Client: The target is a DUF6957 domain-containing protein from Pseudomonadaceae: MDIREAINELLHGVGVPMLGRDMTDDEAIRHVKSLSLLKPFCAVRKWIWIDLEMPDAVRTKIISDGLQPVMIYAHSVVFDSAGRFNPGDWVRSTPLAKLSDGYLFETQNTIYVLIGQGIRKSAQLSTVIHVF

The starting nanobody is: EVQLVESGGGLVKPGGSLRLSCAASGFTVMFYAMAWFRQAPGKEREFVSKIKATGEIEYADSVKGRFTISRDNAKNSLYLQMNSLRAEDTAVYYCARIQLGSPRPDIIWGQGTLVTVSS

Structure prediction before any mutation:
Amino acid sequence: MDIREAINELLHGVGVPMLGRDMTDDEAIRHVKSLSLLKPFCAVRKWIWIDLEMPDAVRTKIISDGLQPVMIYAHSVVFDSAGRFNPGDWVRSTPLAKLSDGYLFETQNTIYVLIGQGIRKSAQLSTVIHVF
Amino acid sequence: EVQLVESGGGLVKPGGSLRLSCAASGFTVMFYAMAWFRQAPGKEREFVSKIKATGEIEYADSVKGRFTISRDNAKNSLYLQMNSLRAEDTAVYYCARIQLGSPRPDIIWGQGTLVTVSS
Repeated sequence: MDIREAINELLHGVGVPMLGRDMTDDEAIRHVKSLSLLKPFCAVRKWIWIDLEMPDAVRTKIISDGLQPVMIYAHSVVFDSAGRFNPGDWVRSTPLAKLSDGYLFETQNTIYVLIGQGIRKSAQLSTVIHVF
Repeated sequence: EVQLVESGGGLVKPGGSLRLSCAASGFTVMFYAMAWFRQAPGKEREFVSKIKATGEIEYADSVKGRFTISRDNAKNSLYLQMNSLRAEDTAVYYCARIQLGSPRPDIIWGQGTLVTVSS
């Protein structure tokens, strides 16, 4: 499978349903605005939880850095507390540092608030980072 | 607490060489596009070179063949080897972290290091 086919499968292919937090857009915006601004918060819909496949050495490096081999891609930003993205923009995270309450997907620089239903699937790290 | 700290700038004669370093902290460079930009006095900041997370490299036409970007993931650092330096290369050089996963990329800048090419 070439890289263009792999990216298309990642972004538009099937996956296993996974639930985030059930909120309206207005509730999510108020929620994100009420949170601490020590780290940006980004509320997202239509997100994909991506279990990353990679060589063992790379996996070991990620884990030693306090990270987990998971990223998210979201087709739709609802609201970004730092003004980096407009509503409706797409976004791709860096690896997960900490998941809180089942829907607060914290990376080194951003906490993604996973709203509503998404999907879960596996992909090669090399495919995911080409979405850049 | 994301930081980019450039070093290695200085005064060099035309035709000389310098190697710039950028030490990154607070994030892992391997997951981002990393870049060098420069800004000459009275001019807009301009692109010099970029290395994507994939390892794909891009250079501005003005530096192609003379400058080499590289990355050391183990040291969490970015480098720019500058050869055959010219007076027009005189500028403050900035290391940048670029997150390209959106229509408006998120860019974090270092403080810059001055390169002066003069006889």

Where do they meet?

Consultant: The structures are models, so read every effect on binding as a prediction, not a measurement. The binder's CDR1 sets Phe31 against target Ile62, Met71, Pro95 and Leu125. CDR2 rests on the target's helical Ile129 and His130, while CDR3 follows a target loop from Phe85 to Arg92.

Client: What does P103W do in CDR3?

Consultant: It is computed to be unfavorable. Proline lies against target Asp89 and Trp90, whereas the mutant has no reliable placement. Tryptophan may be too bulky, or the loop may need proline's rigidity.

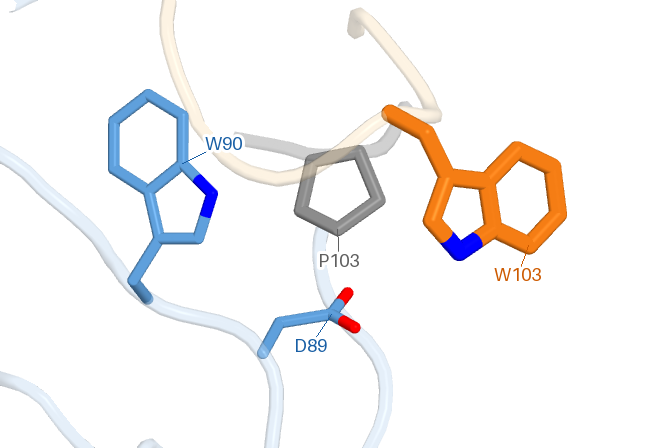
P103W beside target Asp89 and Trp90, with the old side chain gray, the new one orange and target residues blue. These views use one predicted model apiece and draw its polar contacts as dashes; the text goes by what most predictions agree on, which may be fewer bonds.

Client: And G26Y in CDR1?

Consultant: This too is computed to be unfavorable. Glycine sits at the edge of target Gln108 and Asn109. With tyrosine the binding mode is uncertain, so crowding is only a possible explanation.

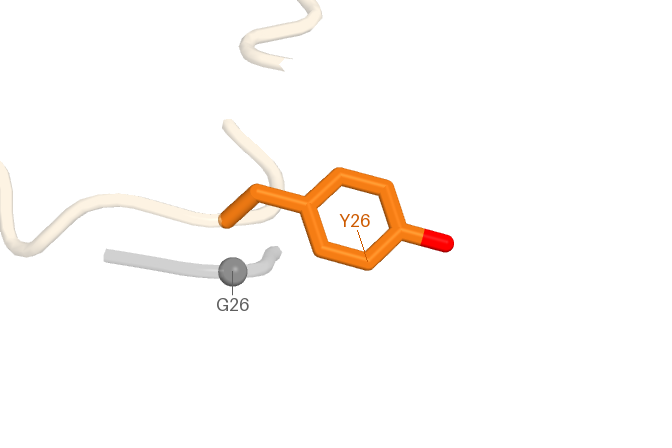
G26Y, with no target residue close enough to draw.

Client: What about R104I in CDR3?

Consultant: The computed effect is unfavorable. Arginine hydrogen-bonds to target Asn86, which isoleucine's hydrocarbon side chain cannot do, and no convincing complex emerges.

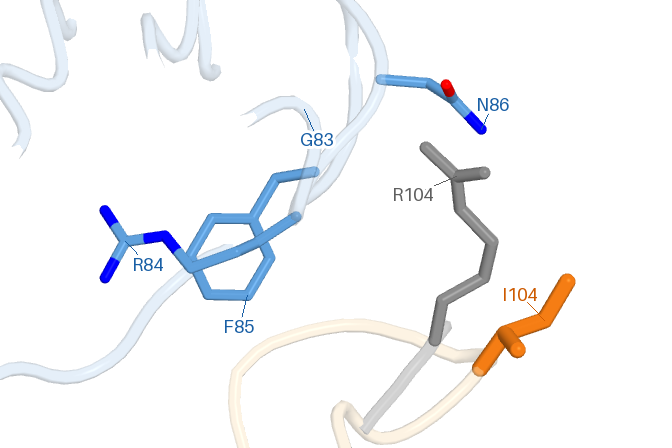
R104I near target Arg84, Phe85 and Asn86.

Client: How does S102D fare?

Consultant: It is computed to be unfavorable. This CDR3 serine rests against target Phe85. The mutant cannot be placed reliably, but a larger, charged group plausibly suits that aromatic neighbor poorly.

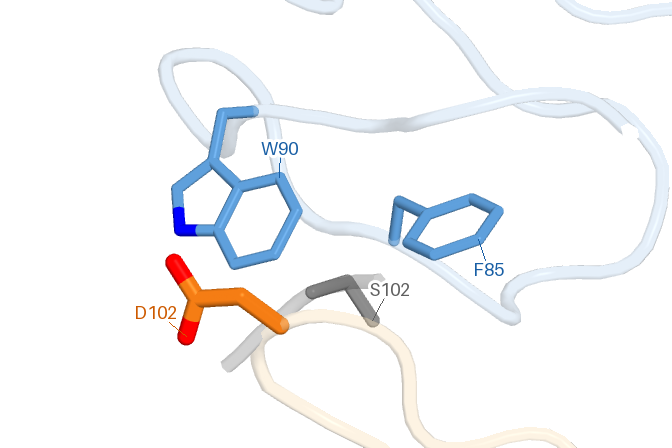
S102D near target Phe85 and Trp90.

Client: What happens with Y32T in CDR1?

Consultant: The prediction is unfavorable. Tyrosine leans on target Thr94 and hydrogen-bonds to Asn109. Threonine leaves the pose unresolved, perhaps because its hydroxyl lacks the reach.

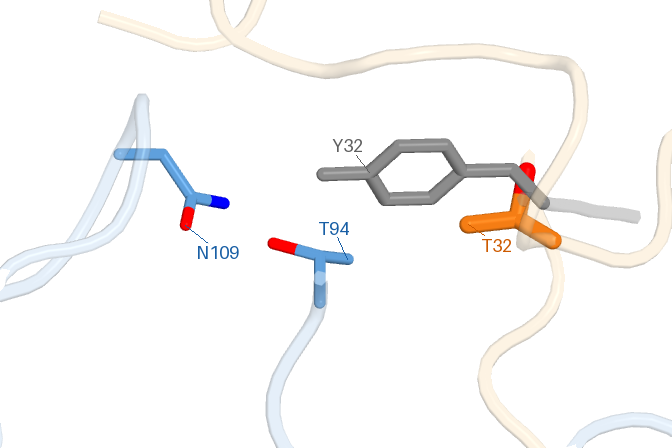
Y32T beside target Thr94 and Asn109.

Client: And Y32S?

Consultant: It is likewise computed to be unfavorable, with no dependable pose. Neither small alcohol replaces tyrosine, suggesting that the ring matters for spanning target Thr94 and Asn109.

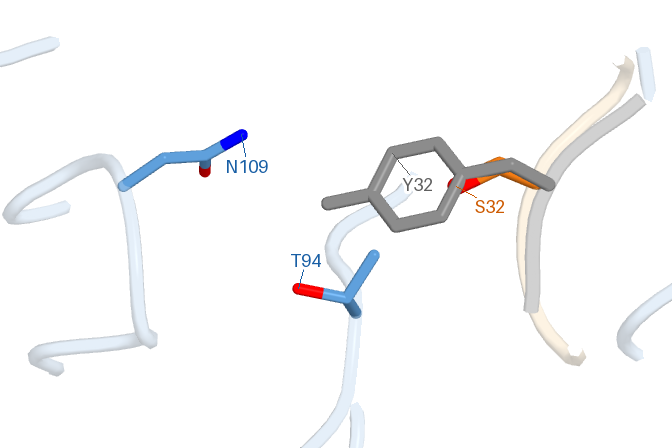
Y32S beside target Thr94 and Asn109.

Client: What about Q99D+G101L in CDR3?

Consultant: The pair is computed to be favorable and becomes the parent sequence. Binder Gln99 only grazes target Tyr112, and Asp99 has no steady partner. Leu101 keeps glycine's backbone-to-backbone hydrogen bond with target Arg92 and adds packing against that residue. The extra surface may help, but neither substitution can be credited alone.

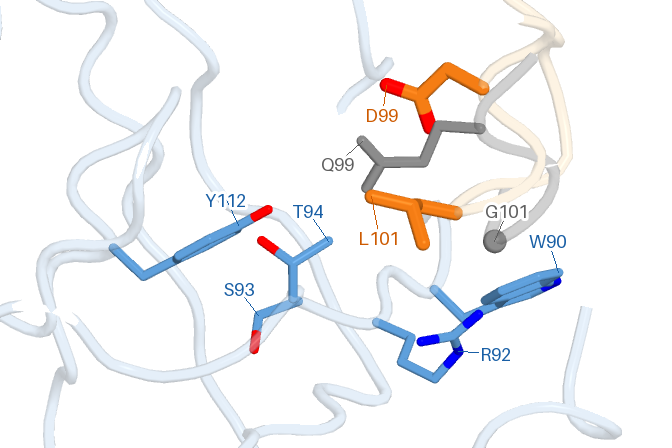
Q99D+G101L near target Trp90, Arg92, Thr94 and Tyr112.

Client: On that parent sequence, what does S102G do?

Consultant: It is computed to be favorable and is carried forward. Serine's packing on target Phe85 gives way to light contact with Phe85 and Trp90. Elsewhere, binder Thr28 gains a hydrogen bond to target Asp65 and binder Leu101 meets target Thr94, while binder Gly26 and Arg97 lose hydrogen bonds to target Asn109. Glycine's small size or backbone freedom may let the loops settle differently.

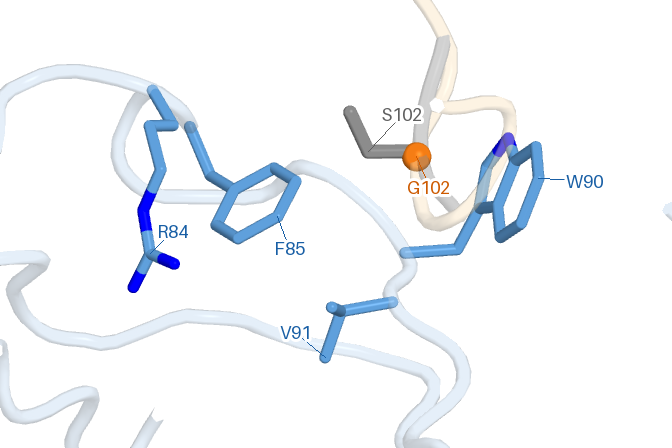
S102G near target Phe85, Trp90 and Val91.

Client: And G102V+R104Q?

Consultant: The computed effect is strongly unfavorable. In the parent sequence, binder Gly102 skims target Phe85 and Trp90, and binder Arg104 forms a salt bridge with target Asp89. The mutant has no trustworthy pose; added bulk, lost charge or both could be responsible.

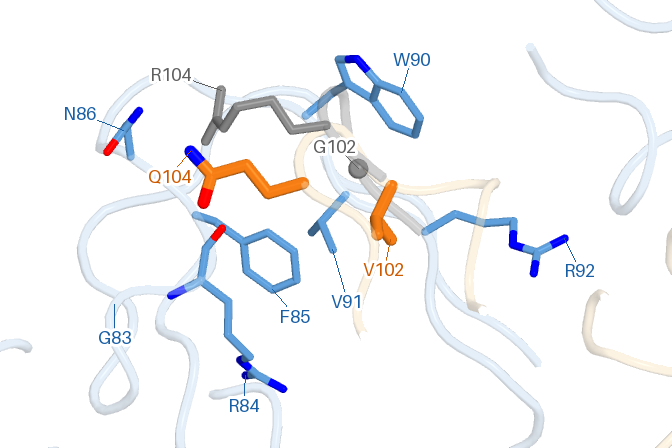
G102V+R104Q near target Arg84, Phe85, Asn86 and Trp90.

Client: What does A53P do in CDR2?

Consultant: It is computed to be favorable and joins the parent sequence. Like alanine, proline sits against target Ile129. In CDR3, the Leu100 backbone gains a hydrogen bond to target Arg92, and Leu101 shifts its packing from target Arg92 and Thr94 to Phe85. Proline may stiffen CDR2 usefully, though the local contact alone does not explain the gain.

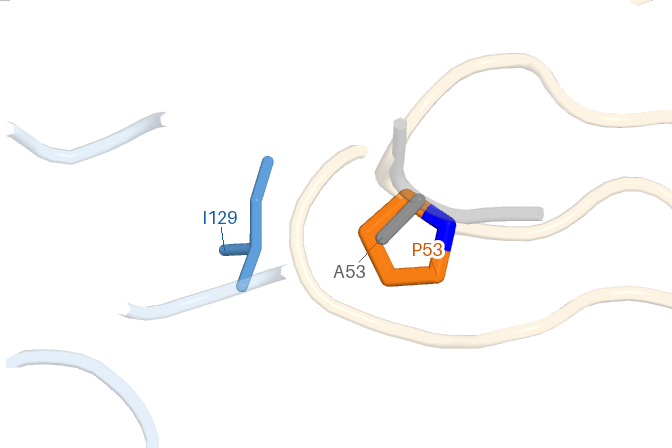
A53P beside target Ile129.

Client: How about T28H in CDR1?

Consultant: That substitution is computed to be unfavorable. Threonine hydrogen-bonds to target Asp65 and Gln108, and its backbone also bonds to Gln108. Histidine bonds to and lies against Asp65 but loses Gln108, suggesting that the smaller side chain bridges these polar partners better.

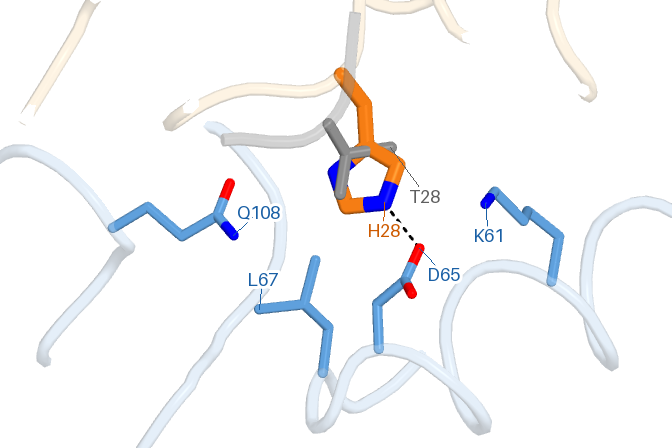
T28H near target Lys61, Asp65, Leu67 and Gln108.

Client: And G102I+R104K?

Consultant: This mutant is computed to be strongly unfavorable. Isoleucine, despite its bulk, only brushes target Arg84 and Phe85. Lysine keeps the charge but loses arginine's salt bridge to target Asp89 and hydrogen bond to the Arg84 backbone. The backbones of binder Leu100 and Leu101 also release target Arg92. The two substitutions' contributions cannot be separated.

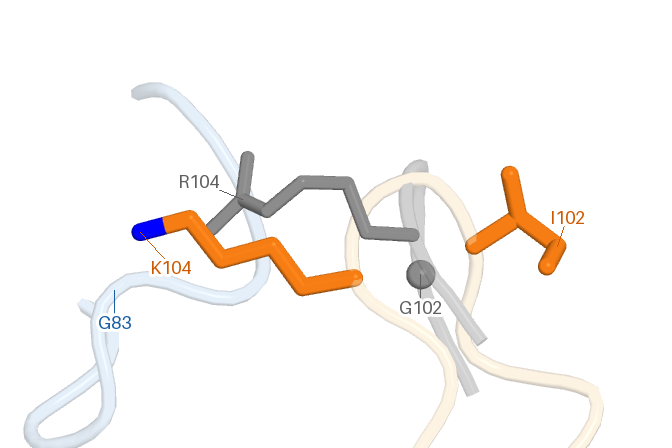
G102I+R104K near target Gly83, with the old binder laid onto the new pose.

Client: What about F31Y+P103M?

Consultant: The prediction is strongly unfavorable, with no credible placement. Binder Phe31 normally occupies a largely hydrophobic patch, where a hydroxyl could be costly to bury. Methionine removes the rigid proline lying against target Asp89 and Trp90. Either change, or both, could matter.

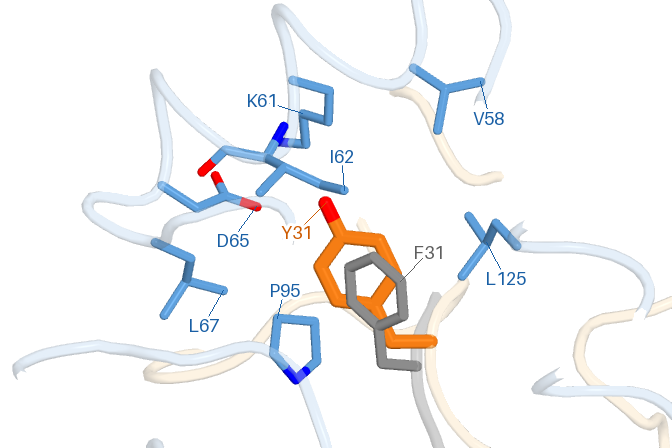
F31Y near target Val58, Ile62, Pro95 and Leu125.

Client: How does L101V fare?

Consultant: It is computed to be unfavorable. Valine keeps the backbone bond to target Arg92 but rests against that residue instead of Phe85, and binder Leu100 loses its own bond to target Arg92. Branching close to the backbone may disturb the loop, despite new hydrogen bonds elsewhere.

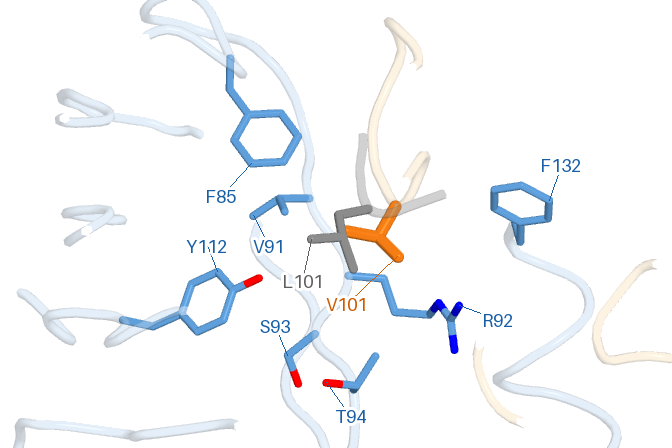
L101V near target Phe85, Arg92 and Thr94.

Client: And R104H?

Consultant: The computed effect is unfavorable. Arginine's bonds to target Asp89 and the Arg84 backbone give way to glancing contacts with those residues and Asn86. Histidine is shorter and mostly neutral, which probably limits it in this setting.

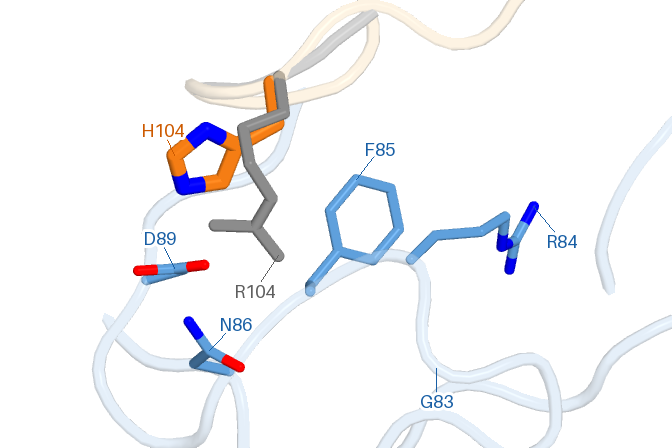
R104H near target Arg84, Asn86 and Asp89.

Client: What about L101G+R104H?

Consultant: The pair is computed to be roughly neutral, and the parent sequence stays. Glycine gives up packing on target Phe85 but keeps the backbone bond to Arg92, while histidine now hydrogen-bonds to target Asp89. Since R104H alone is unfavorable, glycine appears to compensate, perhaps by letting the loop bring histidine within reach.

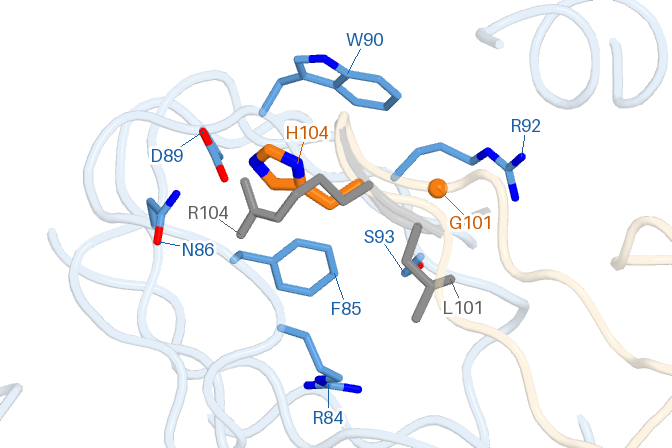
L101G+R104H near target Phe85, Asp89 and Arg92.

Client: And G102V by itself?

Consultant: It is computed to be strongly unfavorable. Valine presses against target Phe85, which glycine only skims, but binder Leu100 and Leu101 lose their backbone bonds to target Arg92, and binder Pro103 leaves target Trp90. The added side chain seems to lever CDR3 away.

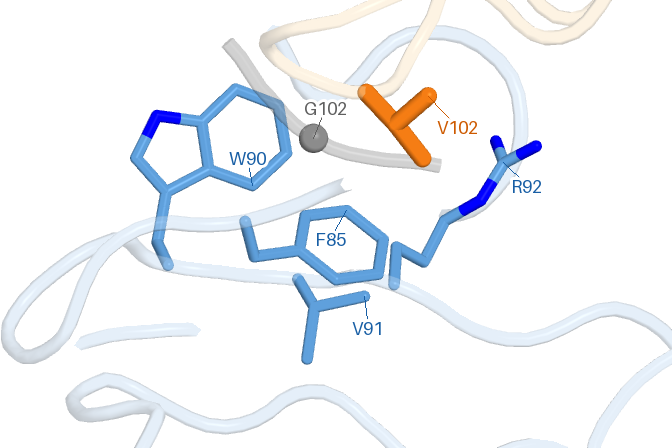
G102V near target Phe85, Trp90, Val91 and Arg92.

Client: Which sequence ranks highest overall?

Consultant: The A53P+Q99D+G101L+S102G mutant is computed to be far more favorable than the start, with moderate confidence in its modeled interface: EVQLVESGGGLVKPGGSLRLSCAASGFTVMFYAMAWFRQAPGKEREFVSKIKPTGEIEYADSVKGRFTISRDNAKNSLYLQMNSLRAEDTAVYYCARIDLLGPRPDIIWGQGTLVTVSS

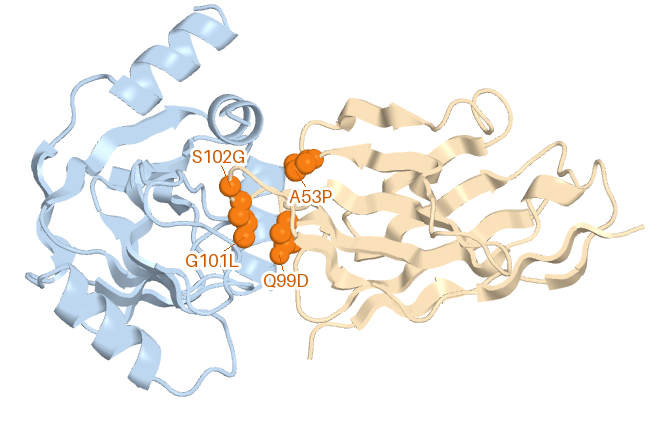
The whole final complex, target pale blue and binder pale orange, with side chains that differ from the start as orange spheres.

Client: What does this target want from a binder?

Consultant: The predictions favor a CDR3 whose backbone at positions 100 and 101 hydrogen-bonds to target Arg92, followed by glycine at 102, proline at 103 against target Trp90, and arginine at 104 reaching target Asp89. Leucine is preferred to valine at binder position 101, although glycine there with histidine at 104 does about as well.

In CDR1, they favor small, polar Thr28 between target Asp65 and Gln108, and aromatic Tyr32 reaching target Asn109. Binder Phe31 covers the hydrophobic patch, though it is never varied alone. In CDR2, they favor Pro53 against target Ile129.

They argue against bulk or negative charge at binder position 102, large aromatics at 26 and 103, and short side chains at 32. A new side-chain contact appears to be a poor trade when it costs CDR3 its backbone hydrogen bonds.